Biochemist: How does an antibody grip a site made mostly of loops, where small polar side chains are mixed with prolines and a few aromatic rings? The target is the bulb-type lectin domain of the rice receptor-like kinase LECRK4.

Target sequence: QNISLGTSLTTQGPNNAWLSPSGDFAFGFRPIDGNSSFYLLAIWFNKISDKTATWYAKTSEQEPQPIQVPSGSILQFTSTGVLSLRDPTNREVWNPGATGAPYASMLDTGNFVIAAAGGSTISWETF

Starting antibody Fv: VH: QVQLVQSGAEVKKPGASVKVSCKGSGYTFTSNNIHWVRQAPGQRLEWIGEIFPEYGTAKYNQKFKGRVTLTVDISASTAYMELSSLRSEDTAVYYCAREVYGDTGTPFLDIWGQGTLVTVSS VL: DVVMTQSPLSLPVTPGEPASISCRSSQSLYLIGYGSYLNWYLQKPGQSPQLLIYGVSNRASGVPDRFSGSGSGTDFTLKISRVEAEDVGVYYCMQMFYLPYTFGQGTKVEIK

Modelled complex:
Amino acid sequence: QNISLGTSLTTQGPNNAWLSPSGDFAFGFRPIDGNSSFYLLAIWFNKISDKTATWYAKTSEQEPQPIQVPSGSILQFTSTGVLSLRDPTNREVWNPGATGAPYASMLDTGNFVIAAAGGSTISWETF
Amino acid sequence: QVQLVQSGAEVKKPGASVKVSCKGSGYTFTSNNIHWVRQAPGQRLEWIGEIFPEYGTAKYNQKFKGRVTLTVDISASTAYMELSSLRSEDTAVYYCAREVYGDTGTPFLDIWGQGTLVTVSS
Amino acid sequence: DVVMTQSPLSLPVTPGEPASISCRSSQSLYLIGYGSYLNWYLQKPGQSPQLLIYGVSNRASGVPDRFSGSGSGTDFTLKISRVEAEDVGVYYCMQMFYLPYTFGQGTKVEIK
């Protein structure tokens, strides 16, 4: 259930989302409605056909906008415990700011969490 | 030298299938998506679909859903397009093309195959 | 599907004179942070399409300075400042924003 260092998600690959243990929630690349050339990085209800999003990554501006990435993007949980979203030109477009994490998890509560160093507390979460 | 080389022209009867090949060379074949585009005589270019060689997954123009299948053979650096239940209006030149992303992050088709004429006649 | 509309469809030109081709999209092709997903291709007689301009205004490698692109969102223009004999062929705009990706009707440029 824990997401290990060095794992990644891609928009086109077999690993485009990390699931909660029950499979009720997914964290990963969700196609933007109307046409699937572009994706949100989102959490959604995974067991319904509409795949309703409960969270998605936003810019850090005063008026945050959804981060939309093209096909070919990758989300990496690096060997140094950093979660980083990169577009096809390898440009980082989103990073929650956590460092040194031993693991991350998509929980059955609908919360995606990044563990703090030491592993017993939360460094960053979507709630 | 980046190249896409396609199989030769085909003549088919209505109801048959055709499989066009597109062999890539001069680059890492799995690094780039391959698109398929056709052009009927006197008509505009029409997008058929694209395939992601690393994963073998494809996206299709819904106009061709159920009749077109895109595949790859990574070991041969070759993409394939198979079109079934051929009709006379499928007579066209079929192109493969390589997708790249520019420094702006937007995609384009930089290298095209030479085209494969498929003629469907009774 | 997104409809791409080019004008004119036929463009006879005198060598050395400018040419301008319009392309209009039925929907915006703009994405914040990336720009508009509009490319231009030239198909010379008997040849495969070749890339001229990507991302509205960026010339592909080896494309002469006389070609330029401009526009935003839904309205785009390709200009040739001084048409040369090797520029004859059919010019297509292509959007790569919405599936299915679509092309304009083509503009046939020819020497008169």
């Amino acid at each position: 259930q824990n997401i290990s260092l060095g794992t990644s998600l891609t928009t086109q690959g077999p690993n485009n989302a990390w699931l909660s243990p029950s499979g009720d929630f997914a964290f990963g690349f969700r196609p933007i409605d109307g046409n699937s050339s572009f994706y949100l990085l989102a959490i959604w209800f995974n067991k319904i056909s509409d795949k309703t999003a409960t969270w998605y990554a936003k810019t850090s501006e005063q008026e945050p906008q959804p981060i939309q990435v093209p096909s070919g993007s990758i989300l990496q949980f690096t060997s140094t415990g950093v979660l980083s979203l990169r577009d096809p030109t390898n440009r980082e477009v989103w990073n929650p700011g956590a460092t040194g994490a031993p693991y991350a998890s998509m929980l059955d509560t609908g919360n995606f969490v990044i563990a703090a160093a030491g592993g017993s507390t939360i460094s960053w979460e979507t709630f | 030298q980046v190249q896409l080389v396609q199989s030769g022209a085909e003549v088919k009867k209505p109801g048959a299938s055709v499989k066009v090949s597109c062999k890539g060379s001069g680059y890492t074949f799995t690094s780039n998506n391959i698109h398929w585009v056709r052009q009927a005589p006197g008509q505009r270019l029409e997008w058929i679909g694209e395939i992601f060689p690393e994963y073998g997954t494809a996206k299709y123009n819904q106009k061709f859903k159920g009749r077109v299948t895109l595949t790859v053979d990574i070991s041969a650096s070759t993409a394939y397009m198979e079109l079934s239940s051929l009709r006379s209006e499928d007579t066209a030149v079929y192109y493969c093309a390589r997708e790249v992303y520019g420094d702006t992050g937007t995609p384009f088709l930089d290298i095209w195959g030479q085209g494969t004429l498929v003629t469907v006649s009774s | 599907d997104v409809v791409m509309t080019q004008s004119p469809l036929s463009l006879p030109v005198t060598p050395g004179e400018p040419a301008s081709i319009s392309c209009r999209s039925s929907q915006s092709l703009y994405l914040i942070g990336y720009g508009s997903y509009l490319n231009w291709y030239l198909q010379k007689p008997g040849q495969s399409p070749q890339l001229l301009i990507y991302g509205v205004s960026n010339r592909a490698s080896g494309v002469p300075d006389r070609f330029s692109g401009s526009g935003s969102g839904t309205d785009f223009t390709l200009k040739i400042s001084r048409v040369e004999a090797e520029d004859v062929g059919v010019y297509y705009c292509m959007q790569m924003f919405y599936l299915p990706y679509t092309f304009g009707q083509g503009t046939k440029v020819e020497i008169k």

Structural biologist: It has to combine nonpolar contact with well-placed hydrogen bonds. All structures and rankings here are computed, and none reflects a measured affinity. Numbering is sequential along each chain, and antibody residues are marked heavy or light.

Biochemist: What does heavy Tyr55→Phe/Tyr101→Phe do in the first trial?

Structural biologist: It ranks about level with the start, which stays. Heavy Phe55 keeps target Gln12, Gly13 and Pro14 but leaves Thr10. Without its hydroxyl, heavy Phe101 loses a hydrogen bond to the target's Ser71 backbone, while adding contact with Thr89. Neither hydroxyl seems essential.

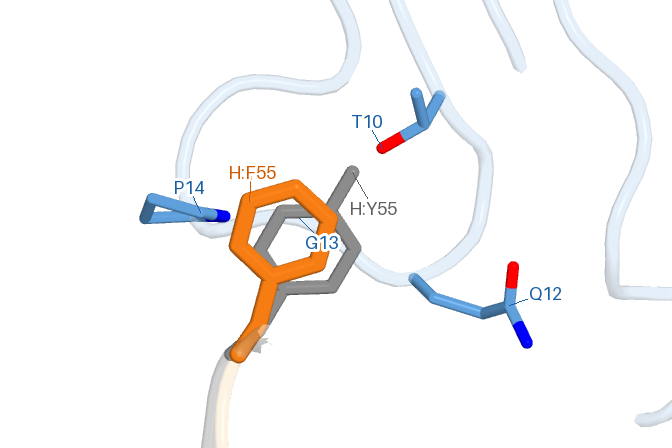
Heavy Tyr55→Phe, with the old side chain gray, the new one orange, and target Thr10, Gln12, Gly13 and Pro14 blue. These views use one predicted model apiece and draw its polar contacts as dashes; the discussion ignores those that don't recur across predictions.

Biochemist: And heavy Phe52→Ser/Thr57→Tyr?

Structural biologist: That ranks lower. Serine gives up the phenyl ring's contact with target Gln12, and heavy Tyr57 loses threonine's hydrogen bond to that residue's backbone. The new ring lies against target Gln12, Gly13 and Pro14, apparently displacing heavy Tyr55 from the latter two.

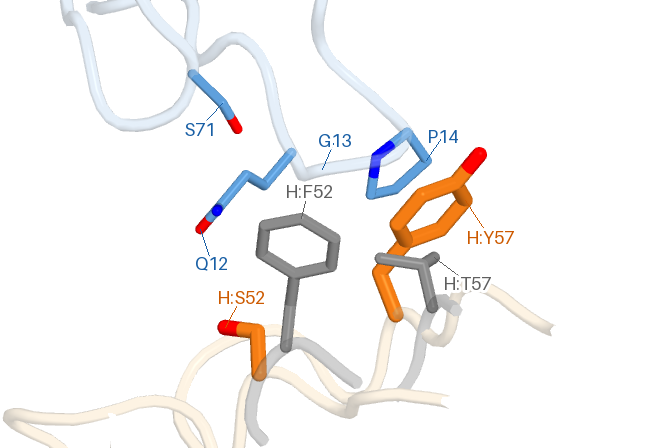
Heavy Phe52→Ser/Thr57→Tyr beside target Gln12, Gly13, Pro14 and Ser71.

Biochemist: What about heavy Phe52→Asn/light Tyr34→Leu?

Structural biologist: It scores far below the start. Light Tyr34 normally rests against target Pro70 and hydrogen-bonds to Asp87, a bond leucine cannot make. The ring beside target Gln12 goes too, but the new complex is too uncertain to interpret.

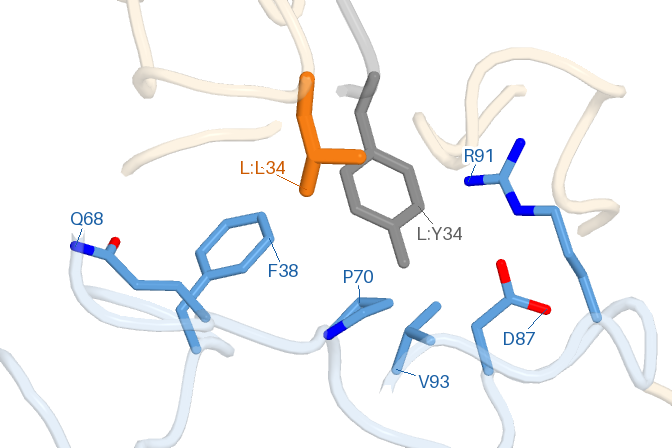
Light Tyr34→Leu near target Pro70, Asp87 and Arg91.

Biochemist: How does light Gly33→Gln/Tyr34→Ile fare?

Structural biologist: It ranks far lower, with no reliable placement of the antibody. The glycine only grazes target Arg91, so I suspect the loss of tyrosine's ring and hydroxyl, though the edits are not separated.

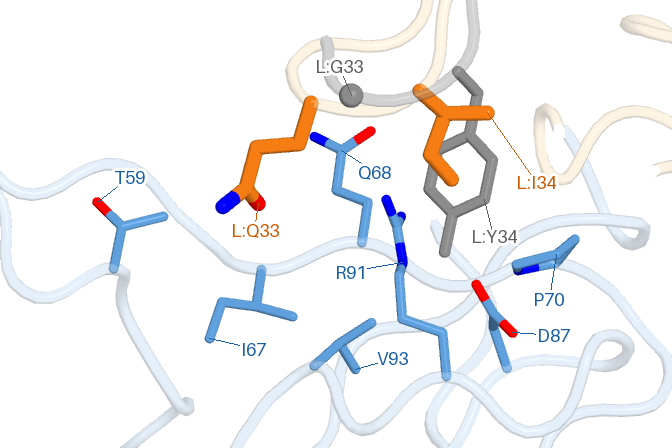
Light Gly33→Gln/Tyr34→Ile near target Gln68, Pro70, Asp87 and Arg91.

Biochemist: And heavy Tyr55→Leu/light Leu31→Asp?

Structural biologist: This also scores far below the start, and its geometry cannot be trusted. Light Leu31 ordinarily nestles against target Phe38 and Gln68. Burying a carboxylate beside that phenyl ring could be costly, as could removing the flat surface over target Gly13 and Pro14.

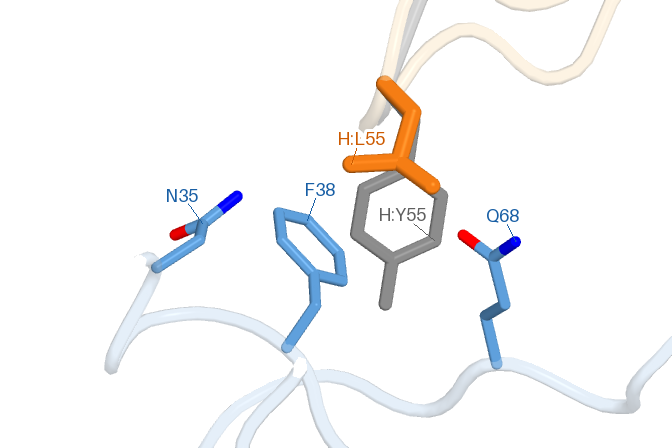
Heavy Tyr55→Leu, with the old binder laid onto the new pose and target Asn35, Phe38 and Gln68 drawn.

Biochemist: What happens with heavy Tyr55→Phe/Pro107→Thr?

Structural biologist: It ranks higher and becomes the best design so far. Heavy Phe55 still covers target Gly13 and Pro14 but lets go of Thr10 and Gln12, while heavy position 107 has no lasting target contact before or after. The contacts don't explain the gain; replacing proline might change the loop's flexibility.

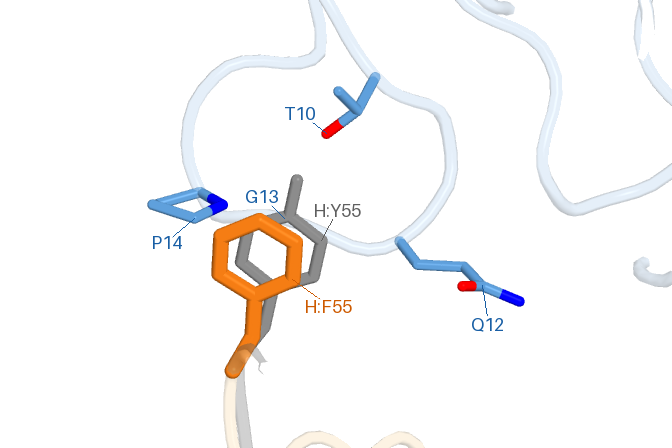
Heavy Tyr55→Phe beside target Thr10, Gln12, Gly13 and Pro14.

Biochemist: From there, what about heavy Tyr101→Ile/light Tyr34→Arg?

Structural biologist: The pair ranks far lower and yields no dependable complex. In the best design so far, heavy Tyr101 meets target Pro88 and the Ser71 backbone, and light Tyr34 hydrogen-bonds to target Asp87 and Arg91. Arginine could in principle pair with the aspartate, but it would also sit near another positive charge.

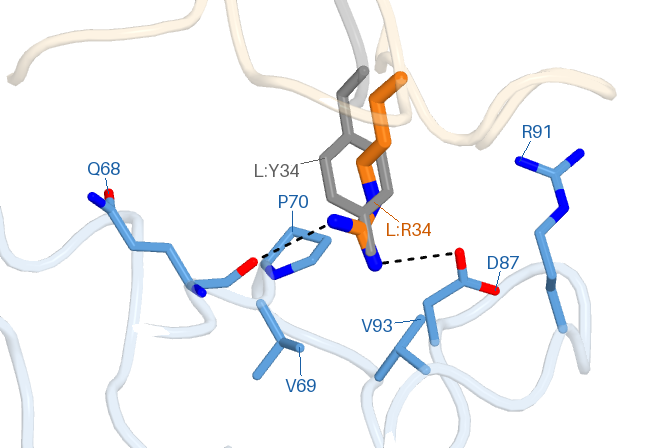
Light Tyr34→Arg near target Pro70, Asp87 and Arg91.

Biochemist: And light Leu31→Gln/Tyr98→Trp?

Structural biologist: That scores below the best design so far. Glutamine keeps target Phe38 and hydrogen-bonds to Gln68, while tryptophan extends from target Asn35 to Gly34. However, the light chain's backbone loses hydrogen bonds to target Arg91 and Asn35, which may outweigh these additions.

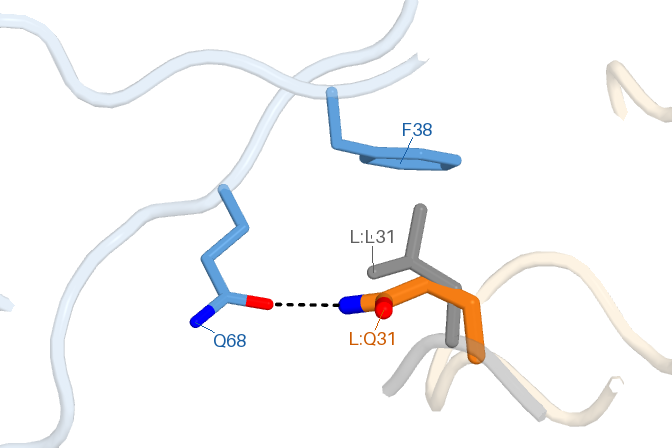
Light Leu31→Gln beside target Phe38 and Gln68.

Biochemist: How about light Leu31→Tyr/Phe97→Leu?

Structural biologist: It ranks lower. Both new side chains still touch target Phe38, and the tyrosine adds a hydrogen bond to Gln68. The backbone at light position 97 switches from target Asn35 to Ser37, while bonds to target Ser36 and Arg91 disappear elsewhere. Again, a new bond to target Gln68 comes without a net gain.

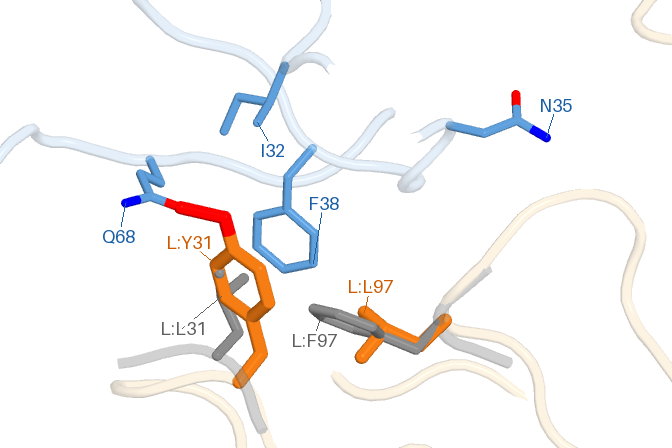
Light Leu31→Tyr/Phe97→Leu with target Ile32, Asn35, Phe38 and Gln68.

Biochemist: What does light Gly33→Thr/Leu99→Asn give?

Structural biologist: A lower rank. Threonine leans on target Arg91 where glycine made a backbone hydrogen bond, and light Tyr34 loses its bond to that arginine too, although heavy Thr104 gains one. Light position 99 only skims the target around Ser36 either way.

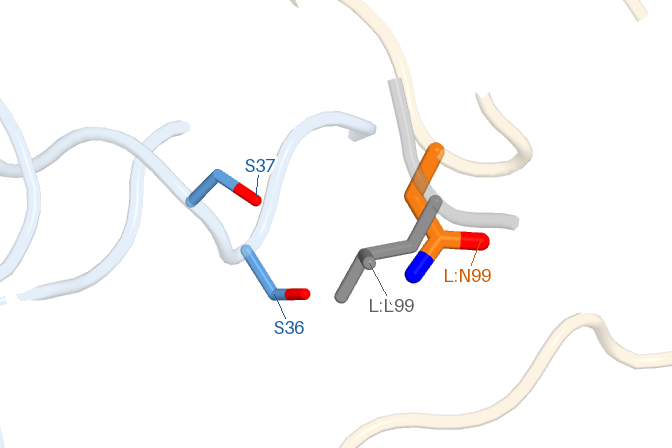
Light Leu99→Asn beside target Ser36 and Ser37.

Biochemist: And heavy Gly105→Ser/light Gly33→Gln?

Structural biologist: This trial scores below the best design so far. Serine gains contact with target Pro88, but glutamine merely brushes target Thr59 and Gln68. The light chain's hydrogen bonds to target Arg91 and Asn35 vanish, a plausible cost despite a new bond from the heavy Asp103 backbone to that arginine.

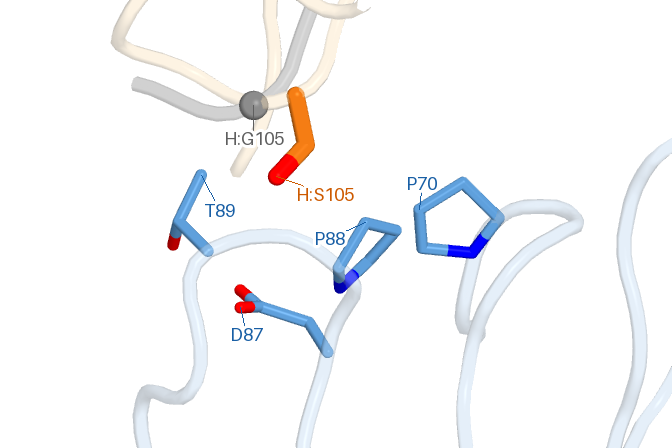
Heavy Gly105→Ser near target Pro70, Asp87, Pro88 and Thr89.

Biochemist: What about heavy Asp103→Glu/light Gly33→Arg?

Structural biologist: It ranks slightly higher, and both edits carry forward. Light Arg33 trades glycine's backbone bond to target Arg91 for contact with Val93, and light Tyr34 also loses its bond to that arginine. The longer heavy Glu103 just reaches target Arg91 as well as Thr89. Nonpolar contact or weak charge attraction might supply the small gain.

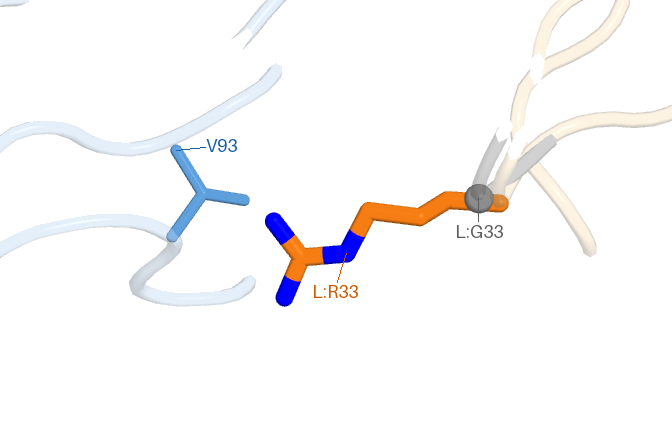
Light Gly33→Arg beside target Val93.

Biochemist: How does light Tyr37→Leu/Phe97→Leu compare?

Structural biologist: It ranks about the same and is not kept. Both leucines preserve contact with target Phe38, suggesting that neither position needs a ring. The light Leu97 backbone bonds to target Ser36 and Ser37 instead of Asn35. Light Arg33 gains a salt bridge to target Glu61, while heavy Lys59 loses its bond to target Ser36.

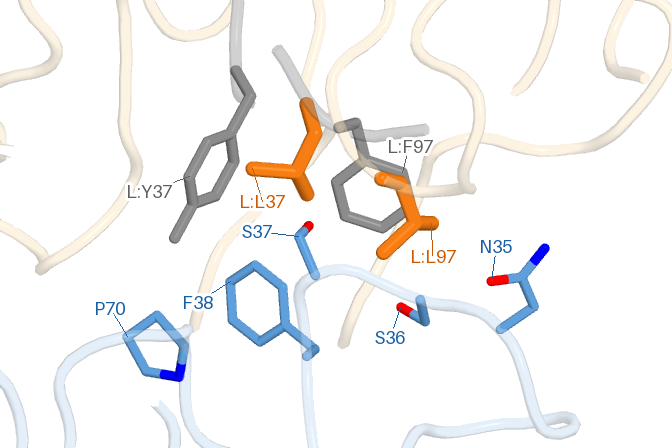
Light Tyr37→Leu/Phe97→Leu with target Asn35, Ser36, Ser37 and Phe38.

Biochemist: And heavy Phe52→Leu/light Leu31→Val?

Structural biologist: That scores far below the best design so far. Valine still reaches target Phe38 and Gln68, but heavy Leu52 hardly meets target Gln12, which also loses heavy Phe55 and its hydrogen bond with heavy Asn33. Other residues move in, yet the missing ring looks the likelier cause. The valine may contribute too.

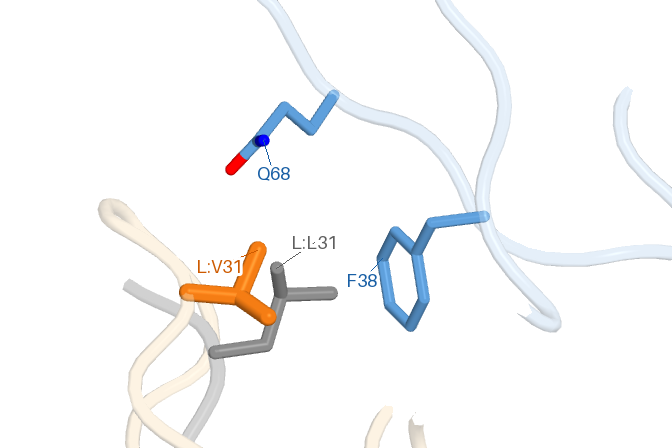
Light Leu31→Val beside target Phe38 and Gln68.

Biochemist: What comes of heavy Phe52→Asn/light Tyr34→Met?

Structural biologist: It ranks far lower, with no credible binding geometry. Asparagine offers target Gln12 no aromatic face, and flexible methionine cannot donate tyrosine's hydrogen bond to target Asp87. Either loss could matter.

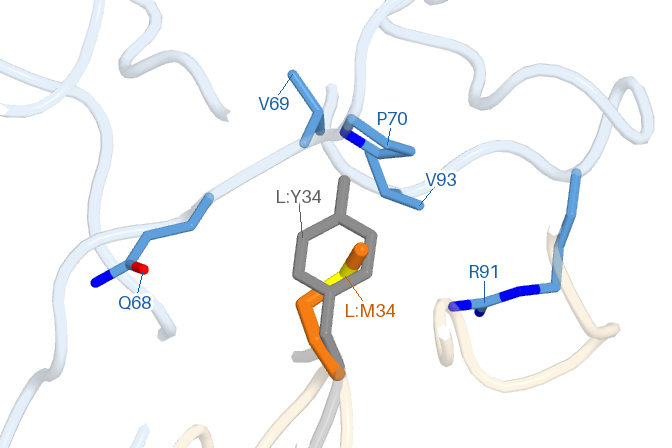
Light Tyr34→Met, with the old binder laid onto the new pose, near target Gln68, Pro70 and Arg91.

Biochemist: And heavy Asn33→Asp/light Phe97→Leu?

Structural biologist: It scores above the best design so far and replaces it. Light Leu97 keeps target Phe38 and exchanges a bond to Asn35 for a backbone-to-backbone bond with Ser37. Heavy Asp33 drops asparagine's hydrogen bond to target Gln12, and heavy Tyr101 takes over, leaving target Ser71. Light Leu31 also reaches target Pro70, though light Tyr37 leaves target Phe38.

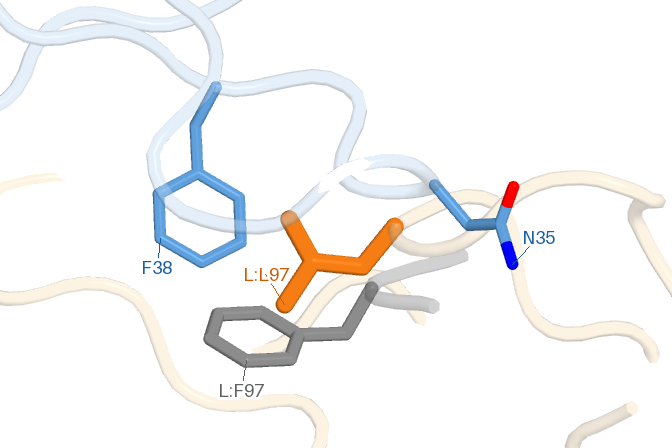
Light Phe97→Leu beside target Asn35 and Phe38.

Biochemist: What does heavy Asp33→Asn/Phe55→Tyr do?

Structural biologist: The rank is essentially unchanged, so these reversions are not kept. Heavy position 33 stays at the fringe of target Gln12, which loses its contact with heavy position 55 and its bond to heavy Tyr101. This hints that light Leu97 matters more in the preceding gain, although its other pairings bring no improvement.

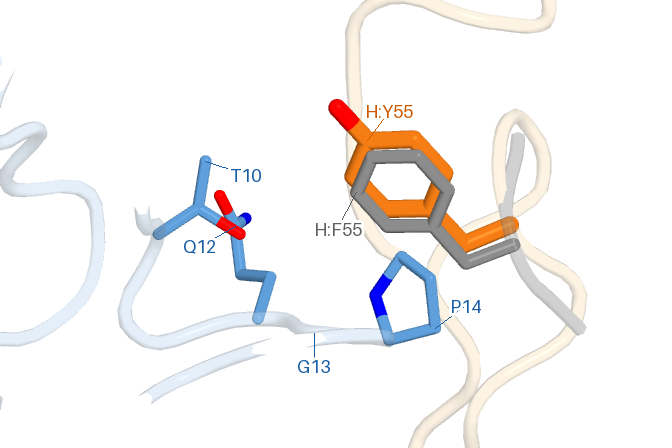
Heavy Phe55→Tyr beside target Thr10, Gln12, Gly13 and Pro14.

Biochemist: Which design is best overall?

Structural biologist: The one carrying heavy Asn33→Asp/Tyr55→Phe/Asp103→Glu/Pro107→Thr and light Gly33→Arg/Phe97→Leu. It ranks far higher than the start, with a confidently predicted interface.

Final sequence: VH: QVQLVQSGAEVKKPGASVKVSCKGSGYTFTSNDIHWVRQAPGQRLEWIGEIFPEFGTAKYNQKFKGRVTLTVDISASTAYMELSSLRSEDTAVYYCAREVYGETGTTFLDIWGQGTLVTVSS VL: DVVMTQSPLSLPVTPGEPASISCRSSQSLYLIRYGSYLNWYLQKPGQSPQLLIYGVSNRASGVPDRFSGSGSGTDFTLKISRVEAEDVGVYYCMQMLYLPYTFGQGTKVEIK

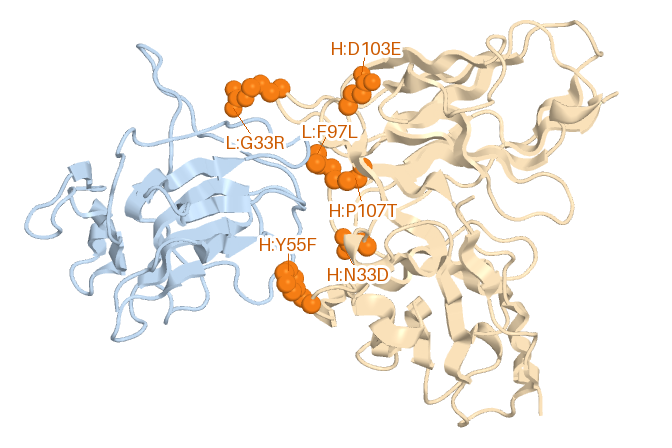
The whole final complex, with the target pale blue, the binder pale orange and side chains that differ from the start as orange spheres.

Biochemist: So what does this target want from a binder?

Structural biologist: The predictions favor phenylalanine at heavy 52 against target Gln12, and tyrosine at light 34, whose ring meets target Pro70 while its hydroxyl can bond to Asp87. They also favor leucine at light 31 beside target Phe38 and Gln68. Every trial replacing one of these ranks lower, although always with a second edit present.

Around them, either phenylalanine or tyrosine at heavy 55 covers target Gly13 and Pro14, and a ring at heavy 101 meets target Pro88. Heavy Thr57, heavy Lys59 and light Tyr101 supply hydrogen bonds to the target's Gln12 backbone, Tyr39 and Ser37, respectively. Leucine suffices at light 97, where its loop pairs backbone to backbone with target Asn35 and Ser37. Arginine at light 33, glutamate at heavy 103 and threonine at heavy 107 accompany gains, but their separate roles are unresolved.

The predictions argue against nonaromatic residues at heavy 52 or light 34, and against making light 31 charged, polar or smaller. An extra hydrogen bond at the edge is not expected to help if established ones are lost along the way.